Mutating a nanobody against ComEA

The target is competence protein ComEA from an Acidobacteriota bacterium, possibly a single domain of it: MAANGAQGTDEEWNQILEYLDKNYSLIPVNKGDAKQLASTLDVSAATAEAIVKYRDEHGSFTAIDDLKKVPGLDPATVDARRDRFVF

The starting nanobody, numbered sequentially along its chain, is: QVQLVESGGGVVQAGGSLRLSCAASGSIRRIILMAWYRQAPGNVRRLVAAIIIPENKTNYEDSVRGRFTISRDNAENTVSLQMNSLKPEDTAIYYCNVYPNLGGRVRRLDSWGQGTQVTVSS

The predicted pose of the binder on its target:
């Protein structure tokens, strides 16, 4: 389709922006619903639902270590994303 | 709010060089990407070059690749665009913008600076 510049601009930039959103978006562990948590954490729907269930049963998360108590949520996943969490 | 200030534009002969500067200031959460756009008369504003700040990784529109270089400056939230081998088709108003976290997502600001005019004569 389009001229060289137009093609590279549209598709490459959409892929870059999608990459940035996936890797640098903030993860609202207390306010996000399961869908938002699955997306921002890049985890399964089941894992995201476990996070929501845990906070409903135990109260809001206050620190990264609280997240490591969630059944089915890999502690390595939590550590890899430590700079992105918003409590 | 955030202010975007572009500078360094001017009139130059084809084959010449210019260096643009962009400073972002104000209440900005962490900036993930900074970018240069350009807009020629009667056209839409188009992305020219970008830098992913945490990775120091650059990307360029095909028509400027090899001629333009985006780089971070030492000053906070400041980038430059070194433009070499300028051509008449590079004539445009050049704008910068930034992509911070907005509402938890990486998004470009809705506002723009005044831009800086680059005019390349043949």
């Amino acid at each position: 389709m389009a001229a060289n510049g137009a093609q590279g601009t549209d598709e490459e930039w959409n892929q870059i922006l999608e990459y940035l959103d996936k890797n640098y978006s903030l993860i609202p562990v207390n306010k996000g619903d399961a869908k938002q948590l699955a997306s921002t954490l890049d985890v399964s729907a089941a894992t995201a639902e476990a996070i929501v269930k845990y906070r409903d049963e135990h109260g809001s998360f206050t620190a990264i270590d609280d997240l490591k108590k969630v059944p089915g949520l890999d502690p390595a996943t939590v550590d890899a994303r430590r700079d992105r969490f918003v409590f | 709010q955030v202010q975007l200030v572009e500078s360094g534009g001017g009139v130059v002969q084809a084959g010449g060089s210019l260096r643009l500067s962009c400073a972002a200031s104000g209440s900005i959460r962490r900036i993930i990407l900074m970018a240069w756009y350009r807009q020629a008369p009667g056209n839409v504003r188009r992305l020219v070059a970008a830098i992913i700040i945490p990775e120091n990784k650059t990307n360029y529109e095909d028509s400027v690749r090899g001629r333009f270089t985006i780089s971070r400056d030492n000053a906070e939230n400041t980038v430059s665009l070194q433009m070499n081998s300028l051509k008449p088709e590079d004539t445009a108003i050049y704008y910068c913008n930034v992509y911070p976290n907005l509402g938890g997502r990486v998004r470009r600001l809705d506002s723009w600076g005044q831009g800086t005019q680059v005019t390349v004569s043949s």

All structures and binding changes here come from a computational model that scores predicted interfaces, and none is measured.

What does Ile32Asn/Glu55Val/Arg105Lys, with a mutation in each of the binder's CDR loops, do in the opening round? The modelled interaction gets much weaker, so the starting design remains the parent sequence, the best so far. There, Ile32 rests against target Tyr24, Glu55 hydrogen-bonds to target Tyr19 and Tyr24, and Arg105 only grazes the surface. The variant cannot be placed reliably, and no single mutation can be blamed.

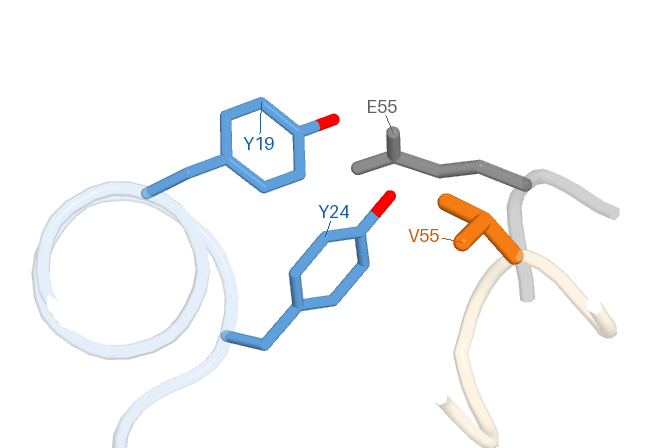
Glu55Val beside target Tyr19 and Tyr24, with the old side chain gray, the new one orange and target residues blue. Here and below, any dashes link polar atoms that lie close in one sampled model; only those that persist from model to model count as bonds in the text.

What about Glu55Met alone, in CDR2? It is expected to reduce affinity sharply, and no dependable pose emerges. Methionine has similar reach but lacks the carboxylate, which suggests that the hydrogen bonds to the two target tyrosines matter.

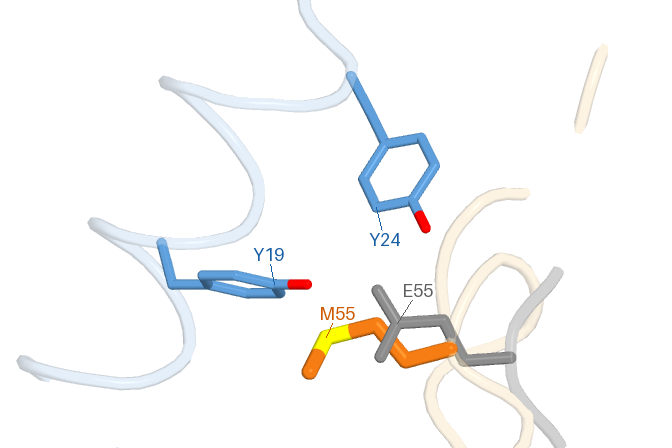
Glu55Met near target Tyr19 and Tyr24, laid onto the earlier pose.

How does Tyr99Ser/Asn101Lys/Gly104Asp fare in CDR3? It is far inferior by the score. In the parent sequence, Tyr99 lies against target Leu17, while Asn101 and Gly104 hydrogen-bond to the target backbone at Tyr24 and Leu26. The variant's position is uncertain, and disturbing any of these contacts could be responsible.

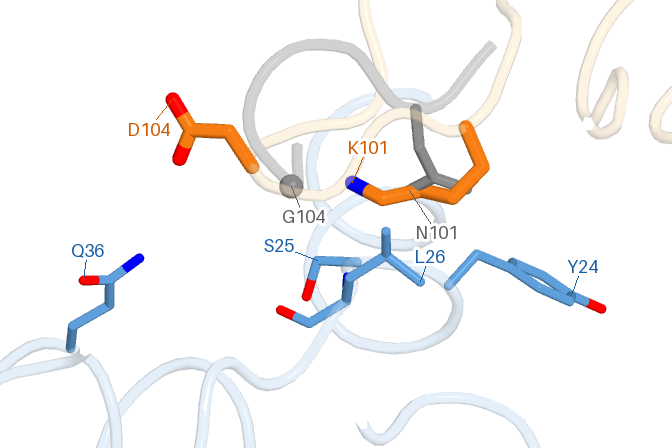
Gly104Asp and Asn101Lys near target Tyr24, Ser25, Leu26 and Gln36, laid onto the earlier pose.

What follows from Ile32Arg in CDR1? The modelled interaction weakens greatly, leaving no trustworthy pose. Isoleucine offers a compact nonpolar surface to target Tyr24, which a long, charged side chain probably cannot reproduce.

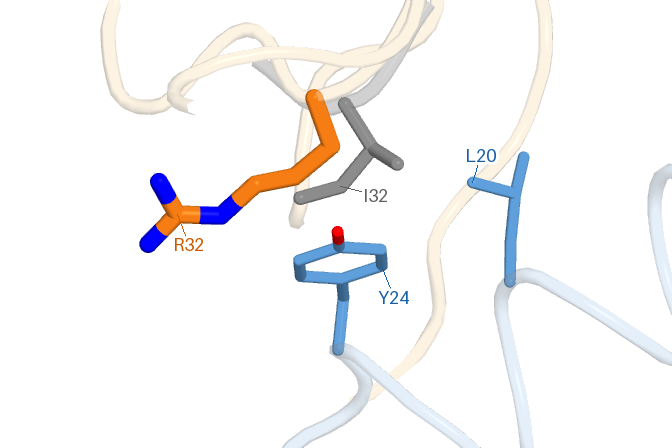
Ile32Arg beside target Leu20 and Tyr24.

How does Arg105Tyr in CDR3 compare? It is inferior by the score. Arg105 only brushes target Asp21 and Ser25, and the variant has no reliable placement, so the contacts leave the loss unexplained.

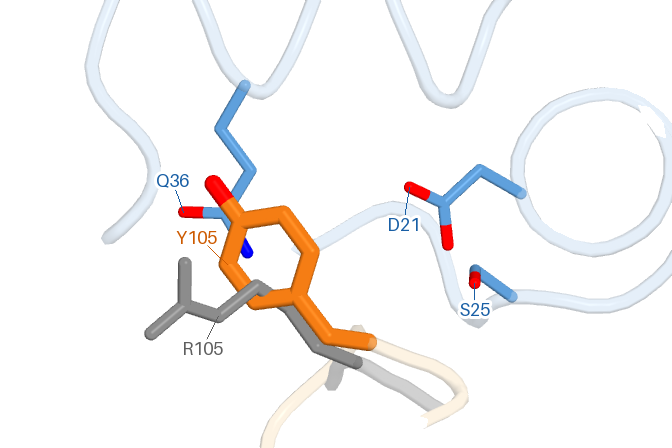
Arg105Tyr with target Asp21, Ser25 and Gln36.

What happens with Arg29Phe/Ile53Val/Arg105Ser, spread over all three loops? A large drop in affinity is expected. Arg29 skims target Leu26, Ile53 has no lasting contact, and Arg105 is marginal. Such light contacts do not explain why the model loses confidence in the pose.

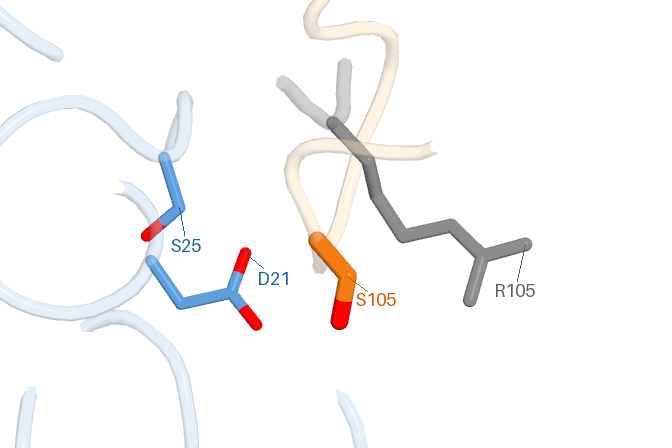
Arg105Ser near target Asp21 and Ser25.

What does Leu33Phe/Ala50Leu/Val106Ile, which enlarges a nonpolar residue in each loop, do? The modelled interaction becomes far weaker, with no clear pose. Leu33 sits against target Leu20, Ala50 against target Trp13, and Val106 against target Leu20, Asp21 and Tyr24. Added bulk may crowd this patch, though the mutations cannot be judged separately.

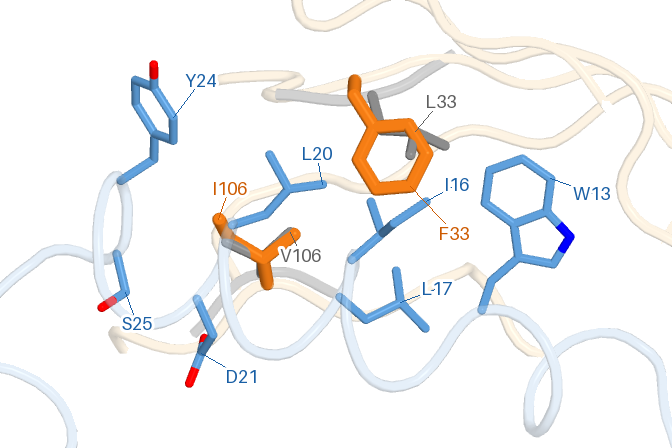
Val106Ile and Leu33Phe with target Trp13, Leu20, Asp21, Tyr24 and neighbours.

How does Ile52Leu in CDR2 turn out? It is far inferior by the score, and the starting design is still the parent sequence. Ile52 nestles against target Leu20, whereas the variant finds no convincing pose. The two side chains differ only in branching, so shape seems to count here.

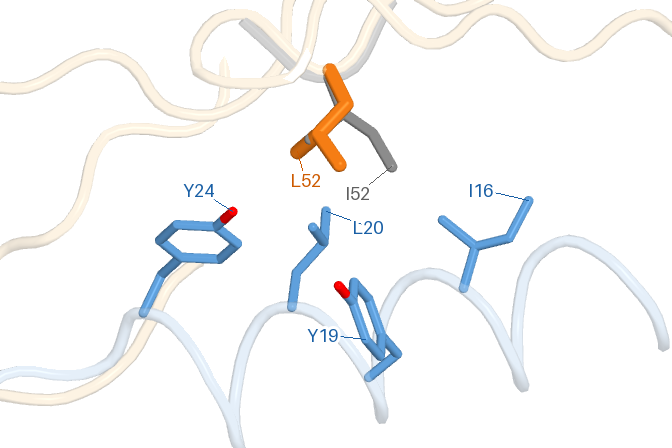
Ile52Leu near target Ile16, Tyr19, Leu20 and Tyr24, laid onto the earlier pose.

What comes of Asn101Tyr in CDR3? It is expected to enhance affinity and becomes the parent sequence. Tyr101 keeps the hydrogen bond to the target's Tyr24 backbone and the contact with Leu26, and adds packing against Tyr24. The binder shifts, so that its framework Tyr37 meets target Glu12 and its Arg45 forms a salt bridge with target Asp10. These gains apparently outweigh lost contacts, including binder Ala50 with target Trp13 and binder Ile52 with target Leu20.

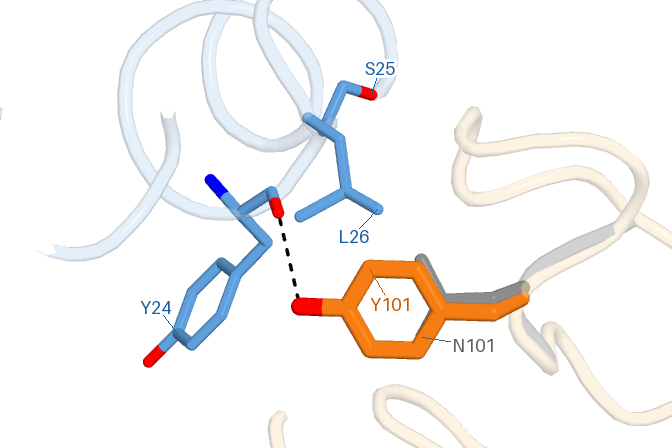
Asn101Tyr with target Tyr24, Ser25 and Leu26, the old binder laid onto the new pose.

And Tyr99Trp, in the same loop? The modelled interaction gets weaker. In the shifted pose, Tyr99 hydrogen-bonds to target Glu12 and touches Leu20. Tryptophan lies against target Leu17 and Leu20 but gives up that bond. The binder also moves, losing the new Tyr37 and Arg45 contacts and bringing its Asp62 near the like charge of target Glu12, all plausible costs.

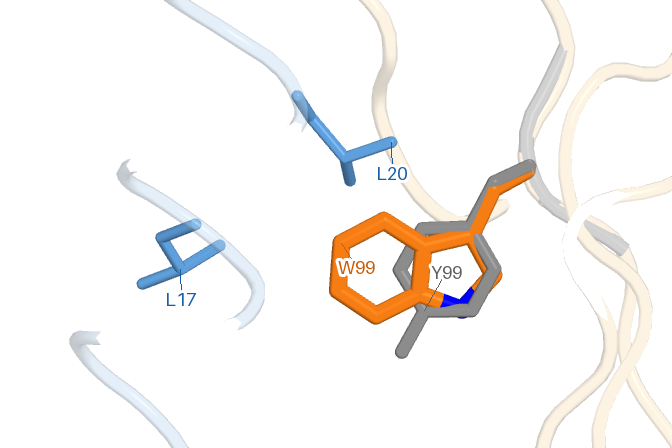
Tyr99Trp with target Leu17 and Leu20, the old binder laid onto the new pose.

What does Arg105Phe do in CDR3? It is superior by the score and joins Tyr101 in the parent sequence. Arg105 has by now acquired a salt bridge to target Asp21 and a hydrogen bond to Ser39. Phenylalanine trades these for packing against target Pro28, Gln36 and Thr40, which seems to repay even the loss of some framework contacts. The similar tyrosine scored poorly in the starting design, so the benefit may depend on the pose or on lacking a hydroxyl.

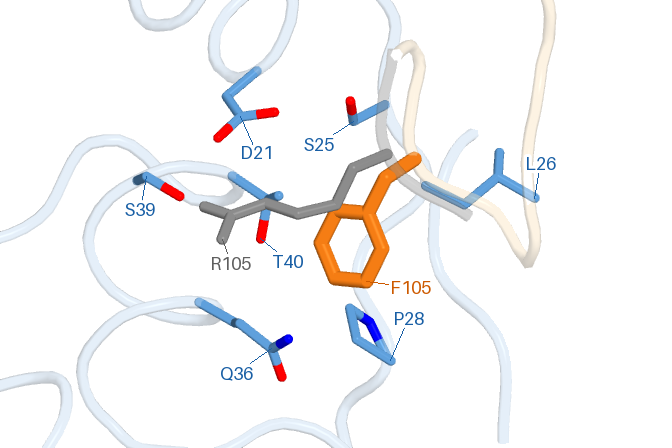
Arg105Phe with target Asp21, Pro28, Gln36, Ser39, Thr40 and neighbours.

How does nearby Gly103Trp fare? It is expected to reduce affinity. Neither residue holds a steady contact with the target, so the interface offers no explanation.

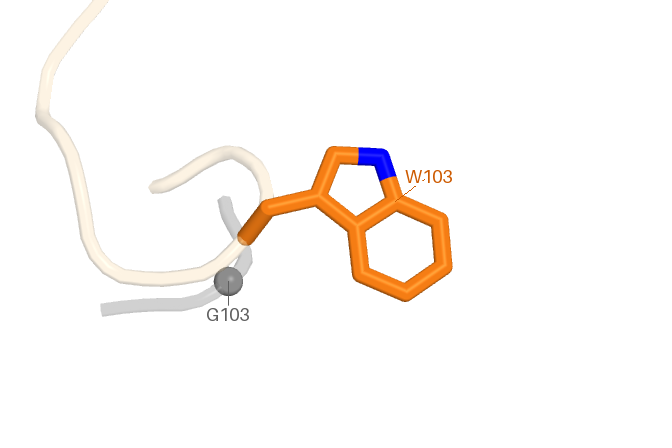
Gly103Trp, with no target residue close enough to be drawn.

What if Tyr101Asn restores the original residue, with Phe105 in place? The modelled interaction gets much weaker. Asparagine retains the backbone hydrogen bond but no longer packs against target Tyr24. The binder shifts and its Phe105 leaves target Pro28, suggesting that the phenylalanine's fit relies on the pose that Tyr101 favors.

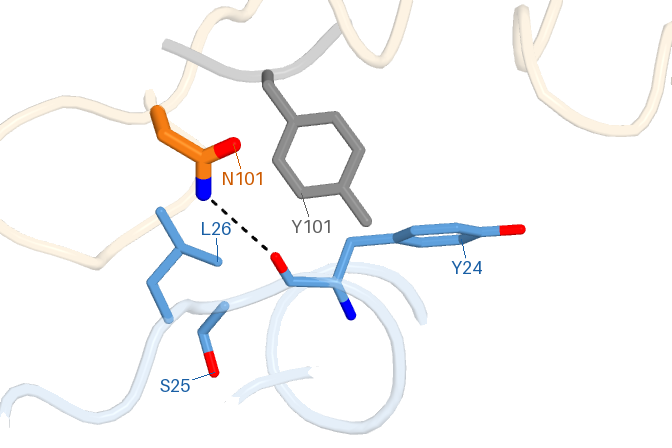
Tyr101Asn with target Tyr24, Ser25 and Leu26.

What is the effect of Glu55Pro in CDR2? Expected affinity falls steeply, and the pose becomes uncertain. Like valine and methionine, proline cannot replace the glutamate's hydrogen bonds to target Tyr19 and Tyr24. It may also constrain the loop.

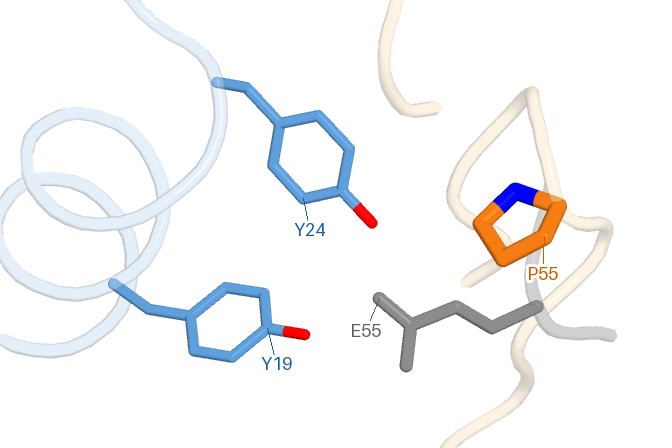
Glu55Pro beside target Tyr19 and Tyr24.

How does Asn59Ile/Tyr101Asn/Gly104Trp, spanning CDR2 and CDR3, compare? It is far inferior by the score. Ile59 gains a contact with target Ile16, and Trp104 spreads over target Pro28, Gly32, Gln36, Leu37 and Thr40. However, position 104 loses its backbone hydrogen bond to target Leu26, and as with Tyr101Asn alone, the binder shifts and its Phe105 leaves target Pro28. The added packing apparently does not compensate.

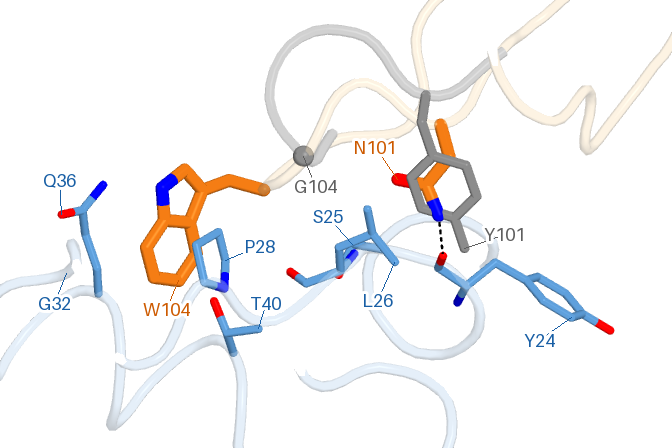
Gly104Trp and Tyr101Asn with target Tyr24, Leu26, Pro28, Gln36 and neighbours, the old binder laid onto the new pose.

What happens with Ile32Phe/Tyr99Pro/Tyr101Phe in CDR1 and CDR3? The modelled interaction is much weaker and has no dependable pose. Ile32 and Tyr101 both lean on target Tyr24 in the parent sequence, and Tyr99 hydrogen-bonds to target Glu12. Losing the two hydroxyls, stiffening the loop or crowding Tyr24 could each contribute.

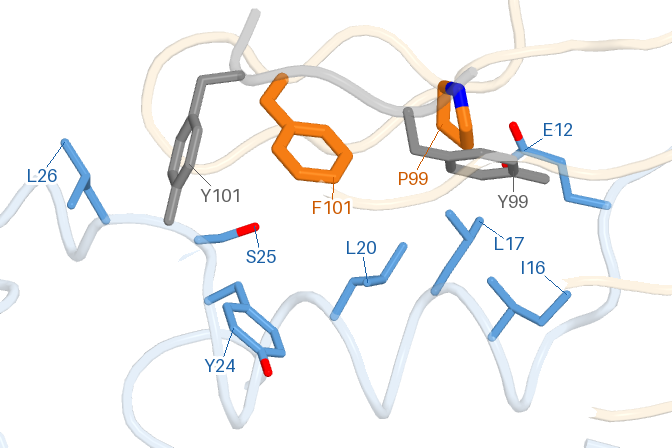
Tyr101Phe and Tyr99Pro near target Glu12, Leu20, Tyr24 and Leu26, laid onto the earlier pose.

What does Ile52Ala do in CDR2? It is expected to reduce affinity greatly, and the variant cannot be placed with confidence. Ile52 now lies against target Tyr19 and Tyr24, and alanine is probably too short to reach them. Together with the leucine result, this points to a need for both size and shape.

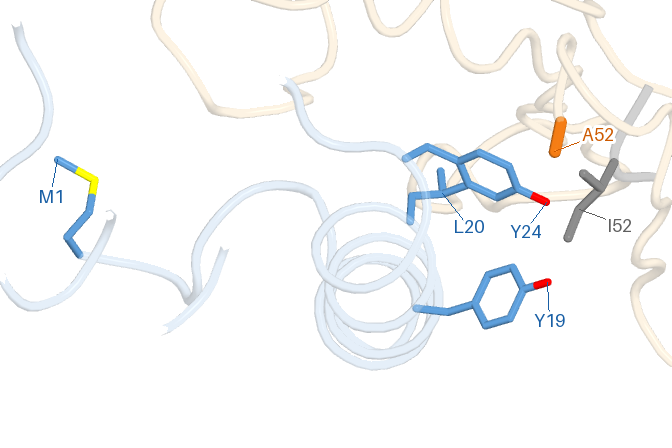
Ile52Ala with target Met1, Tyr19, Leu20 and Tyr24.

How does Tyr101Ile in CDR3 turn out? It is far inferior by the score, so the parent sequence keeps Tyr101 and Phe105. Isoleucine only grazes target Tyr24 and Leu26, the hydrogen bond to the target backbone disappears, and the pose shifts. Nonpolar bulk alone seems insufficient here.

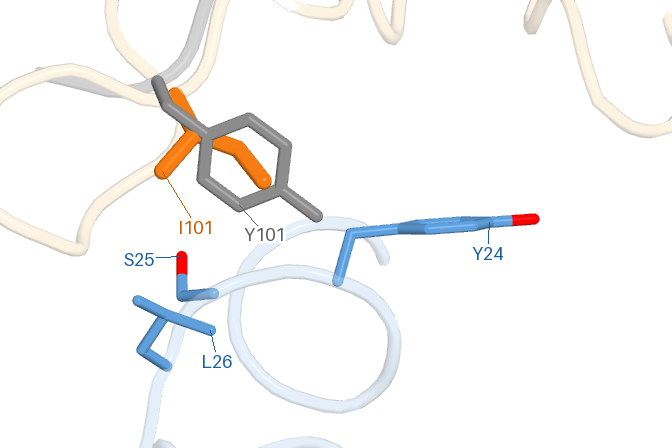
Tyr101Ile with target Tyr24, Ser25 and Leu26.

What comes of Tyr101Asn/Gly103Trp/Gly104Trp, all in CDR3? The modelled interaction gets stronger, and all three mutations are kept. Trp103 lies against target Leu26, Pro28, Lys31 and Val86. Trp104 covers the target surface from Pro28 to Thr40 while preserving the backbone hydrogen bond to Leu26, and Asn101 still bonds to the Tyr24 backbone. As the binder shifts, its Leu33 and Ala50 meet target Trp13, and its Ile52 returns to target Leu20. Tyr101Asn and Gly103Trp each scored poorly alone, as did Gly104Trp in another combination, so the gain probably depends on their acting together.

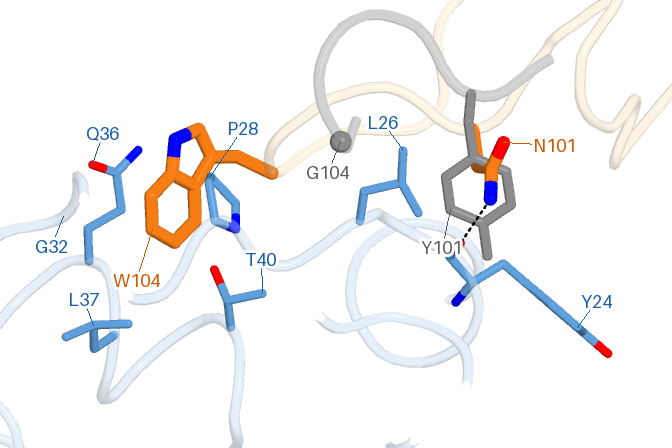
Gly104Trp and Tyr101Asn with target Tyr24, Leu26, Pro28, Gln36 and neighbours, the old binder laid onto the new pose.

That round gives the best design overall, which differs from the start by Gly103Trp/Gly104Trp/Arg105Phe. It is far superior to the start by the score, and its interface is predicted with confidence: QVQLVESGGGVVQAGGSLRLSCAASGSIRRIILMAWYRQAPGNVRRLVAAIIIPENKTNYEDSVRGRFTISRDNAENTVSLQMNSLKPEDTAIYYCNVYPNLWWFVRRLDSWGQGTQVTVSS

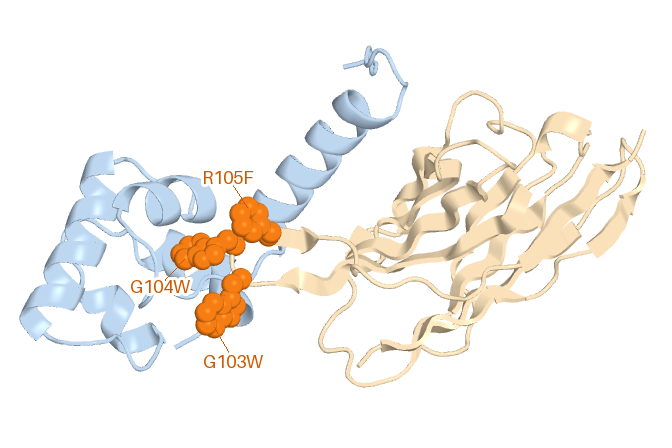
The final complex, with the target pale blue, the binder pale orange and the side chains that differ from the start as orange spheres.

What, then, does this target want from a binder? The predictions favor closely fitted nonpolar side chains against its helical Trp13, Leu17, Leu20 and Tyr24, supplied by binder Ile32, Leu33, Leu47, Ala50, Ile52, Tyr99 and Val106. They favor a carboxylate at binder position 55 for target Tyr19 and Tyr24, and at 101 an asparagine or tyrosine, depending on its neighbours, to bond to the target backbone. Paired tryptophans at 103 and 104, alongside Asn101, cover the area around target Pro28, while the binder backbone bonds to target Leu26. Binder Phe105 ends up against target Asp21, which also forms a salt bridge with binder Arg107, a residue never varied.

The predictions argue against charge at binder position 32, a smaller or differently branched residue at 52, nonpolar replacements at 55, tryptophan at 99 and isoleucine at 101. They also caution against judging CDR3 mutations one by one, since a residue that lowers predicted affinity alone can belong to the best combination.